# Mutating a nanobody against Cas2

The starting design is a 121-residue nanobody modelled against the strands of Cas2, a CRISPR-associated endoribonuclease from Halobacteria. All structures and binding effects here, however plausible, are computed rather than measured.

Target: MVYVVAVYDVEADRTRLFLNFLRRYLTHVQNSVFEGEITDGDLEEVKGQLDSMLEPGESVIVYRMSSEQYVSRTVYGDDPTEDSQFL

Starting binder: QVQLQESGGGLEQPGGSLRLSCATSGVLSSFTKIGWYRQAPGKQRELVATFFSEVLIFYADFVEGRFTISRDNAKNTVYLQMNGLRPEDTAVYYCHAERFIRGRAATEEYWGQGTQVTVSS

Predicted starting complex, target first:
């Protein structure tokens, strides 16, 4: 179990999609902010779903706290400038 | 660019109190994270206390209820009230803020220049 705070920055017409998804795993605080304890397995599942849901320019920050003293963060999402690369 | 300016550091006796201020040029509600780190000589910088967004507060375990973070949105200022000061609280205290870069899957972060807190033995 880790304690996390998740904040998302998505298009206004897509905020309900992310709210409905994240509330399955975390507690909605207000606006685009969620928090709670989550297993590492569930957090990996959240990451996988966010990778498929996020559109270019949208992102989610996940702040992790371990032992209430450590903060690490991960930003999920694609940088639109990198999406301009051809395959 | 957001500027962060700390003030309120100084010399104090053990058990004393100080109030740190961090004035920002940005609107406080725009930050996903804003709060306080500290760095003692020879040590790595460590989180002391922070807001996540406007409402969630996190304190490091070493705070042990002695410090309180607060904010004044009208003044775009975040405070750290430090009570029960101990010599081990001696460090440079930094204000830190983070927010989304609009239109990108990235964040930007800001640091102040720091304010010295010294607690004598």
């Amino acid at each position: 179990m880790v304690y996390v705070v998740a904040v998302y920055d998505v298009e206004a017409d897509r905020t309900r999609l992310f709210l409905n998804f994240l509330r399955r795993y975390l507690t909605h605080v207000q606006n685009s902010v969620f928090e709670g304890e989550i297993t590492d397995g569930d957090l990996e599942e959240v990451k996988g779903q966010l990778d498929s849901m996020l559109e270019p320019g949208e992102s989610v920050i996940v702040y992790r706290m371990s032992s209430e003293q450590y903060v690490s963060r991960t930003v999920y999402g694609d940088d639109p400038t990198e999406d301009s690369q051809f395959l | 660019q957001v500027q962060l300016q700390e003030s309120g550091g100084g010399l104090e006796q053990p058990g004393g109190s100080l109030r740190l201020s961090c004035a920002t040029s940005g609107v406080l509600s725009s930050f996903t994270k804003i709060g306080w780190y500290r760095q003692a000589p020879g040590k790595q910088r460590e989180l002391v206390a922070t807001f996540f967004s406007e409402v969630l507060i996190f304190y490091a375990d070493f705070v042990e209820g002695r410090f309180t973070i607060s904010r004044d949105n009208a003044k775009n200022t975040v405070y750290l009230q430090m009570n029960g000061l101990r010599p081990e609280d001696t460090a440079v205290y930094y204000c830190h803020a983070e927010r989304f870069i609009r239109g990108r899957a990235a964040t930007e972060e800001y640091w102040g220049q720091g304010t010295q807190v010294t607690v004598s033995s």

Numbering runs sequentially along each chain, and residues belong to the binder unless assigned to the target.

In CDR2, Phe52 rests on target Val5, Tyr63 and Met65, alongside Leu56 and Phe58. In CDR3, Phe100 covers target Val7, Tyr8, Asp9 and Ile61, while Glu98 and Arg104 form salt bridges with target Arg73 and Asp79, respectively.

Each variant is built from and compared with the reference, the best design so far.

## Alanine in place of Thr32, lysine in place of Arg104

Do these mutations weaken binding?

Result: No, predicted binding is about unchanged. A hydrogen bond to target Tyr63 and the salt bridge to target Asp79 disappear, suggesting that neither is essential. The starting design remains the reference.

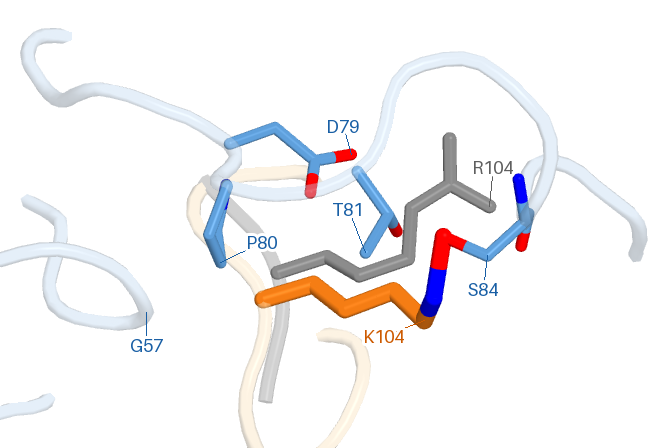
Lysine (orange) in place of Arg104 (gray), with target Gly57 and Asp79 (blue). Here and below, any dashes link polar atoms that lie close in one sampled model; the text goes by what most predictions agree on, which may be fewer bonds.

## Methionine in place of Phe52, glutamine in place of Arg104

True or false: this variant binds less well than the reference.

Result: True, it is predicted to bind far less well, and cannot be placed reliably. Since Arg104's salt bridge seemed dispensable, the likelier cause is losing Phe52's ring from the hydrophobic patch around target Val5.

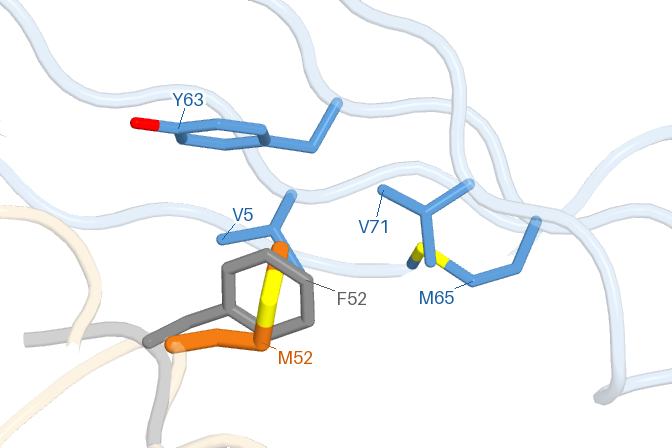
Methionine in place of Phe52, overlaid on the reference pose, with target Val5, Tyr63 and Met65.

## Isoleucine in place of Thr32, glycine in place of Ser53, proline in place of Ala105

Which binds more tightly, this variant or the reference?

Result: The variant, by prediction, so it becomes the reference. Ile32 trades threonine's hydrogen bond for nonpolar contact with target Val7, and Pro105 reaches target Asp79. The backbones of Glu54 and Val55 gain hydrogen bonds to target Gln30, perhaps through glycine's flexibility, and Asp61 escapes the like charge of target Glu68.

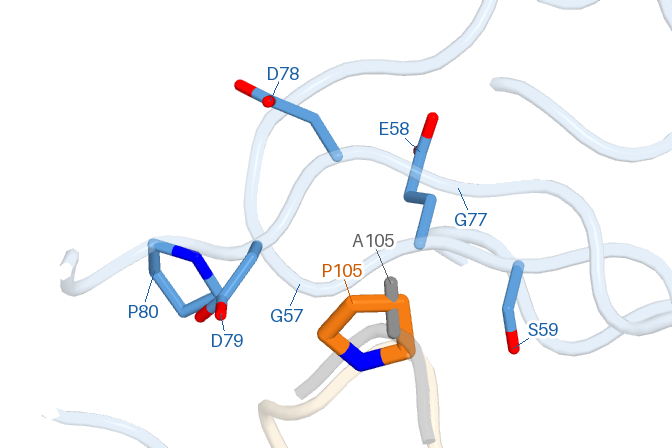
Proline in place of Ala105, with target Gly77, Asp78 and Asp79.

## Lysine in place of Arg104, glycine in place of Pro105, glutamine in place of Glu109

How does this variant's affinity compare?

Result: Its predicted affinity closely matches that of the reference, which stays. The binder shifts and loses proline's packing on target Gly77 to Asp79. The contacts do not show what compensates.

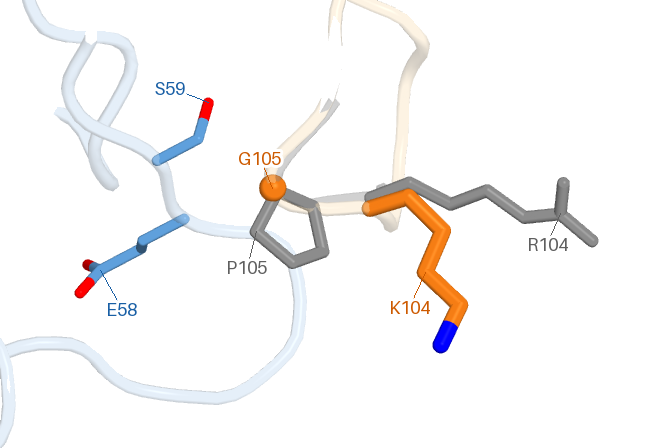
Glycine in place of Pro105 and lysine in place of Arg104, with target Glu58 and Ser59.

## Tyrosine in place of both Gly103 and Pro105

Could these mutations boost binding?

Result: No, they are predicted to reduce it. In a shifted pose, Tyr103 only grazes target Gly57, and Tyr105 finds no lasting partner to replace proline's. Large rings may fit this loop poorly.

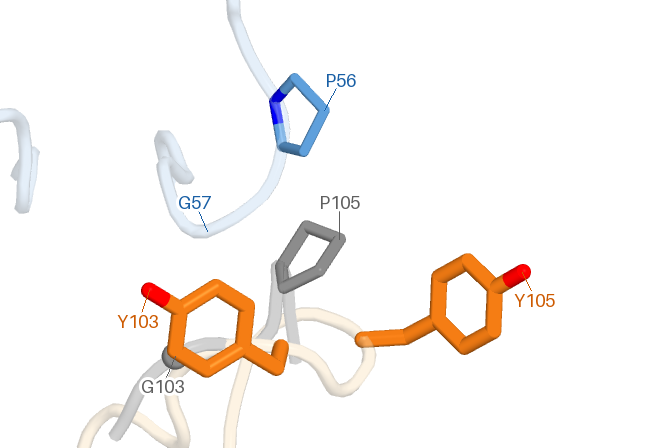
Tyrosine in place of Gly103 and Pro105, with target Pro56 and Gly57.

## Leucine in place of Gly53, glutamate in place of Val55, lysine in place of Arg104

Before this variant goes on an order sheet, do its mutations hurt binding?

Result: Yes, predicted binding suffers badly, and no dependable pose emerges. Leucine may crowd the turn beside target Gln30 and Val33, or glutamate may bury a charge where valine packed.

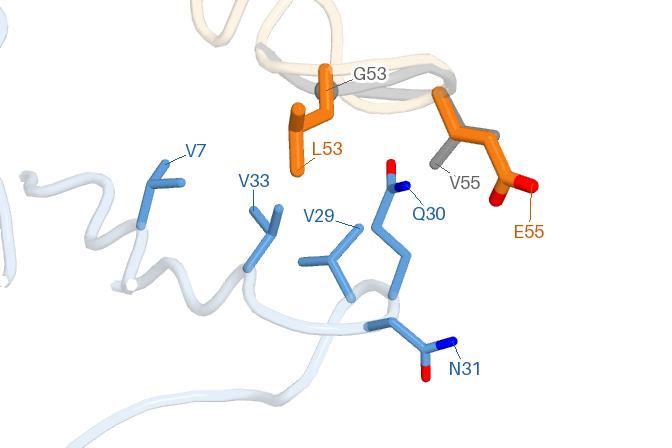
Leucine in place of Gly53 and glutamate in place of Val55, with target Val29, Gln30 and Val33.

## Phenylalanine in place of Glu98, tyrosine in place of both Phe100 and Thr107

Do these mutations make a weaker binder?

Result: Yes, a far weaker one by prediction, with no trustworthy placement. Phenylalanine cannot reproduce Glu98's salt bridge to target Arg73 or its hydrogen bond to target Tyr63, though either tyrosine could share the blame.

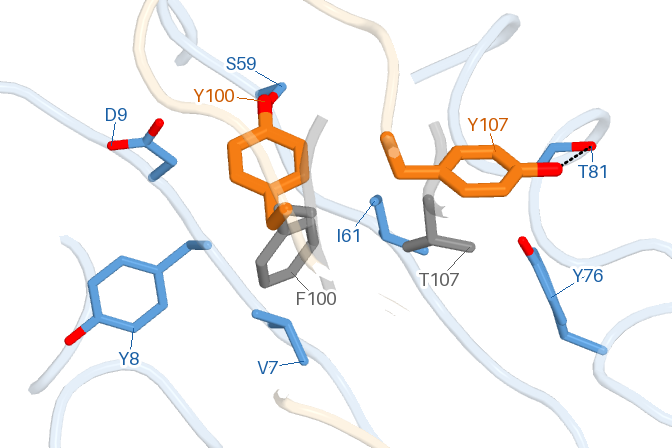
Tyrosine in place of Phe100 and Thr107, with target Val7, Asp9 and Ile61.

## Glycine in place of Pro105, glutamine in place of Glu109

True or false: this variant no longer binds as well as the reference.

Result: False; it is predicted to bind about as well, and the reference stays. The pose shifts, taking residue 105 from target Gly77 to Asp79 toward target Val60. The earlier variant that also carried Lys104 tied too, so that lysine seems neutral here.

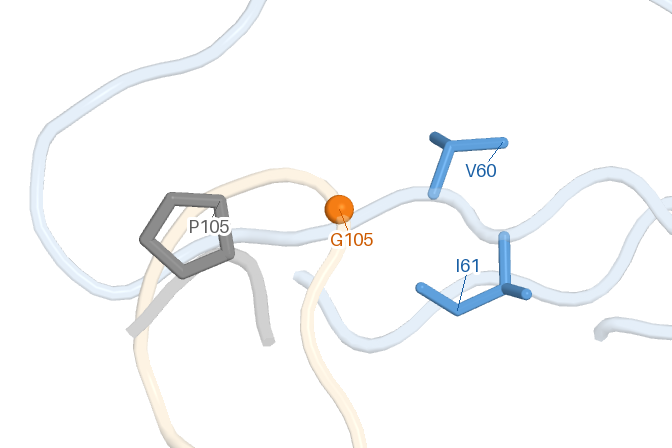
Glycine in place of Pro105, with target Val60 and Ile61.

## Threonine in place of Gly53, tryptophan in place of Arg104, isoleucine in place of Pro105, glycine in place of Ala106

How does this variant measure up in affinity?

Result: It is predicted to fall short of the reference. Thr53 presses against target Val33, the binder moves, and both backbone hydrogen bonds to target Gln30 vanish, possibly through crowding. Ile105 keeps only target Asp79 among proline's partners.

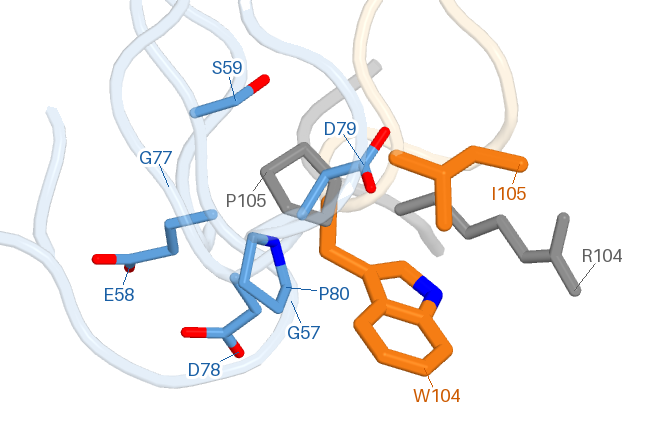
Isoleucine in place of Pro105 and tryptophan in place of Arg104, with target Gly57 and Asp79.

## Alanine in place of both Ile32 and Pro105, threonine in place of Val55, lysine in place of Arg104

Could this combination strengthen binding?

Result: No, modelled binding weakens. The binder resettles, with Ala32 against target Tyr63 instead of Val7. New packing on target Tyr76 apparently fails to repay the loss of proline's contacts and the backbone bonds to target Gln30.

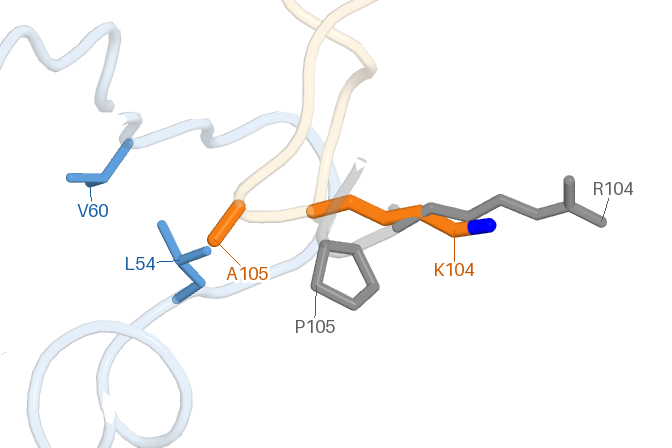
Alanine in place of Pro105 and lysine in place of Arg104, with target Leu54 and Val60.

## Valine in place of Phe52, isoleucine in place of Phe58, lysine in place of Arg104

Would ordering this variant mean sacrificing binding?

Result: Yes, predicted binding suffers, despite new hydrogen bonds in a shifted pose. Ile58 still touches target Met65, but Val52 does not reach it. The smaller side chains probably cover this patch less well than the rings.

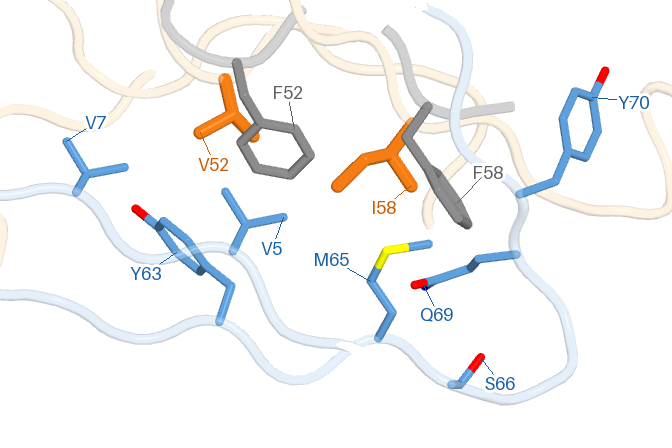
Valine in place of Phe52 and isoleucine in place of Phe58, with target Val5, Tyr63 and Met65.

## Alanine in place of Ile32, serine in place of Lys33, isoleucine in place of Val55, glycine in place of Pro105

Do these mutations loosen the binder's hold?

Result: No, predicted binding is stronger, and this becomes the reference. Ser33 adds a hydrogen bond to target Tyr63, the longer Ile55 reaches target Val29, and Ala32 keeps contact with target Val7. Gly105 exchanges proline's packing for a backbone hydrogen bond with target Gly57. No single mutation can be credited.

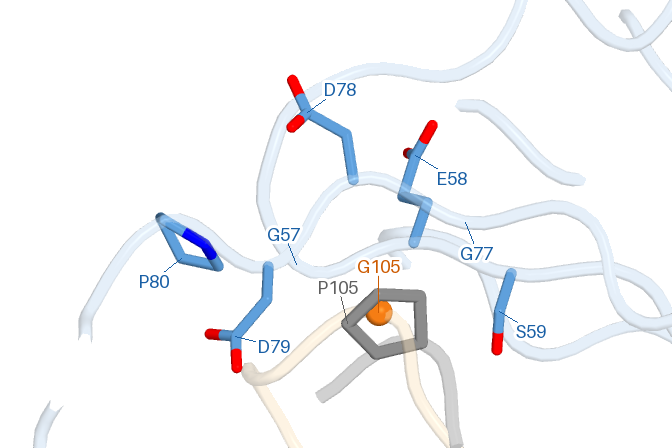
Glycine in place of Pro105, with target Gly57 and Asp78.

## Asparagine in place of Gly53, aspartate in place of Glu98, tyrosine in place of Arg104, threonine in place of Gly105

True or false: this variant binds less tightly than the reference.

Result: True, by a large predicted margin. Asp98 keeps the salt bridge and Thr105 finds new hydrogen bonds, but the binder shifts, losing Ala32's contact with target Val7, Ile55's with target Val29 and Glu54's bond to target Gln30. Asn53, now against target Val7 and Val33, may act as a wedge.

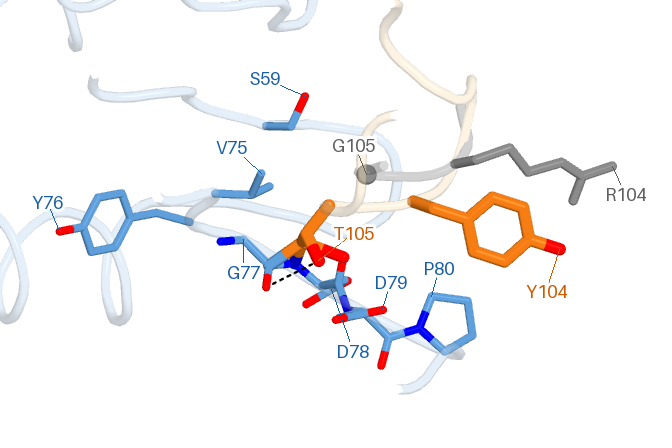
Threonine in place of Gly105 and tyrosine in place of Arg104, with target Asp78, Asp79 and Pro80.

## Leucine in place of Ile55, arginine in place of Phe100

Where does this variant's affinity stand?

Result: Far below the reference in the prediction, without a credible pose. Charged arginine probably suits target Val7 and Ile61 poorly compared with phenylalanine's ring, although leucine's effect cannot be separated.

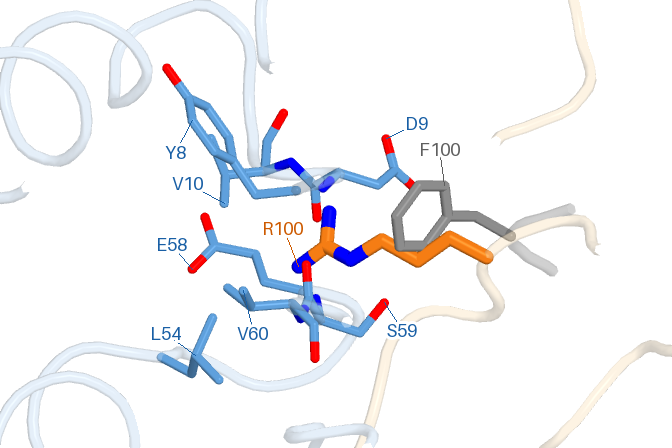
Arginine in place of Phe100, overlaid on the reference pose, with target Tyr8, Asp9 and Ser59.

## Lysine in place of Arg104, glutamine in place of Glu109

Could this pair raise affinity?

Result: Yes, it is predicted to, and the variant becomes the reference. Gln109 lies against target Arg73 without glutamate's salt bridge, and Lys104, like arginine, only skims the surface. Gly105 gains a backbone hydrogen bond with target Asp78, which may explain the benefit. The pair appeared in an earlier tie, so context seems to matter.

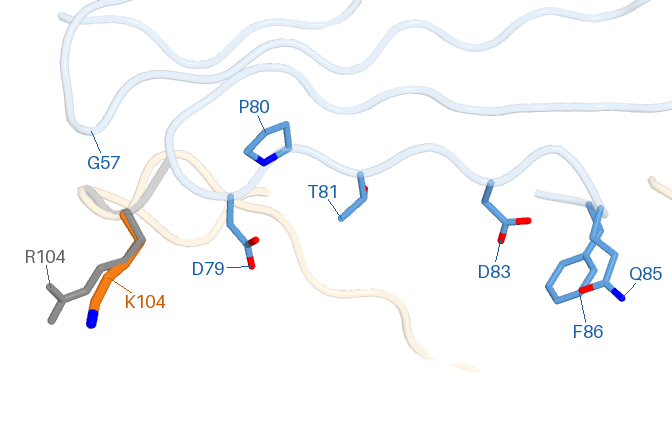
Lysine in place of Arg104, with target Gly57 and Asp79.

## Asparagine in place of Gly53, glycine in place of Phe58, proline in place of Phe100, leucine in place of Gln109

Before anyone orders these mutations, do they harm binding?

Result: Yes, severely by prediction, leaving no convincing pose. Removing the rings that cover target Met65 and Ile61 plausibly strips away much of the hydrophobic contact, and Asn53 may add crowding.

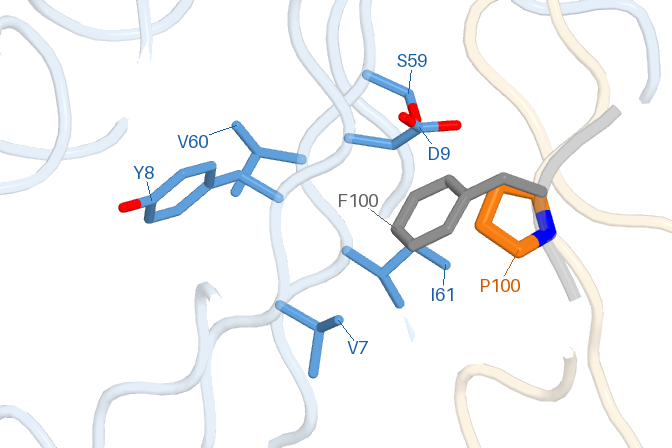
Proline in place of Phe100, with target Val7, Tyr8 and Ile61.

## Alanine in place of Ser33, threonine in place of Ile55, proline in place of Gly105, serine in place of Ala106

Is this variant a weaker binder?

Result: Yes, it is computed to be weaker. Ala33 lacks the hydroxyl that bonds to target Tyr63, and polar Thr55 gives up target Val29. Pro105, which has no amide hydrogen, only packs where glycine bonds to target Gly57 and Asp78. Any of these losses could contribute.

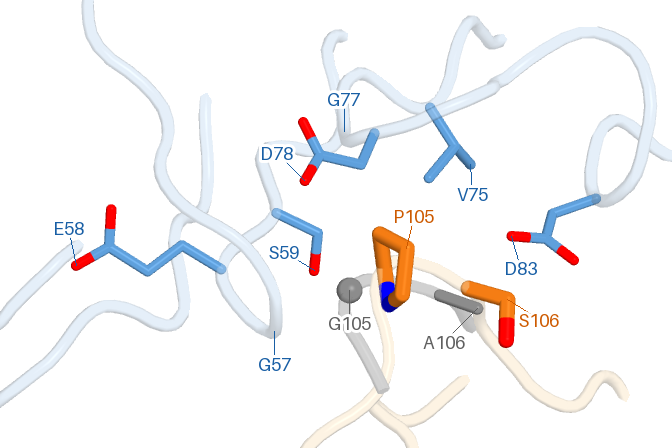
Proline in place of Gly105 and serine in place of Ala106, with target Gly57, Ser59 and Asp78.

## Threonine in place of Ile55, tyrosine in place of Phe58, aspartate in place of Glu98, lysine in place of Thr107

True or false: this variant loses ground to the reference.

Result: True, it is expected to bind less well. Tyr58 gains a hydrogen bond to target Gln69 in a shifted pose, but residues 98, 107 and 109 all lose target Arg73, and Gly105 loses its backbone bonds. Aspartate kept the salt bridge earlier, so repulsion between Lys107 and that arginine is a plausible cause.

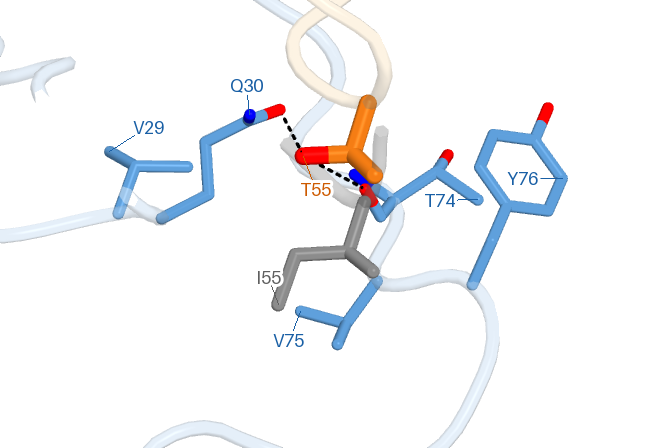
Threonine in place of Ile55, with target Val29, Gln30 and Tyr76.

## What this target wants from a binder

The best design carries Ala32, Ser33, Gly53, Ile55, Lys104, Gly105 and Gln109. It is predicted to bind far better than the start, with moderate confidence in the modelled interface.

Final binder: QVQLQESGGGLEQPGGSLRLSCATSGVLSSFASIGWYRQAPGKQRELVATFFGEILIFYADFVEGRFTISRDNAKNTVYLQMNGLRPEDTAVYYCHAERFIRGKGATEQYWGQGTQVTVSS

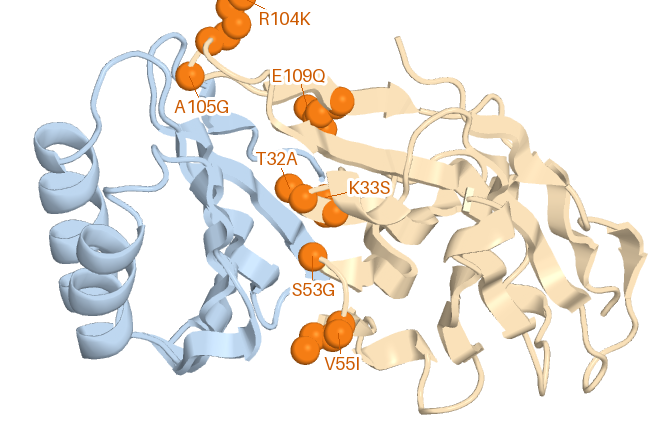
The final complex, with the target pale blue, the binder pale orange and side chains that differ from the start as orange spheres.

The predictions favor a hydrophobic core on the target's strands: Phe52 and Phe58 around target Met65, Phe100 over target Val7 and Ile61, and aliphatic Ile55 and Leu56 against target Val29. Around it they favor Ser33 and Glu98 bonding to target Tyr63, with Glu98 and Thr107 holding target Arg73. Glycines at 53 and 105 appear to let the binder's backbone bond to target Gln30, Gly57 and Asp78, while position 104 seems not to need a salt bridge.

They disfavor replacing the core phenylalanines, adding bulk at 53, making 55 polar, or putting a positive charge at 107. Because every variant combines mutations, each of these preferences remains an inference.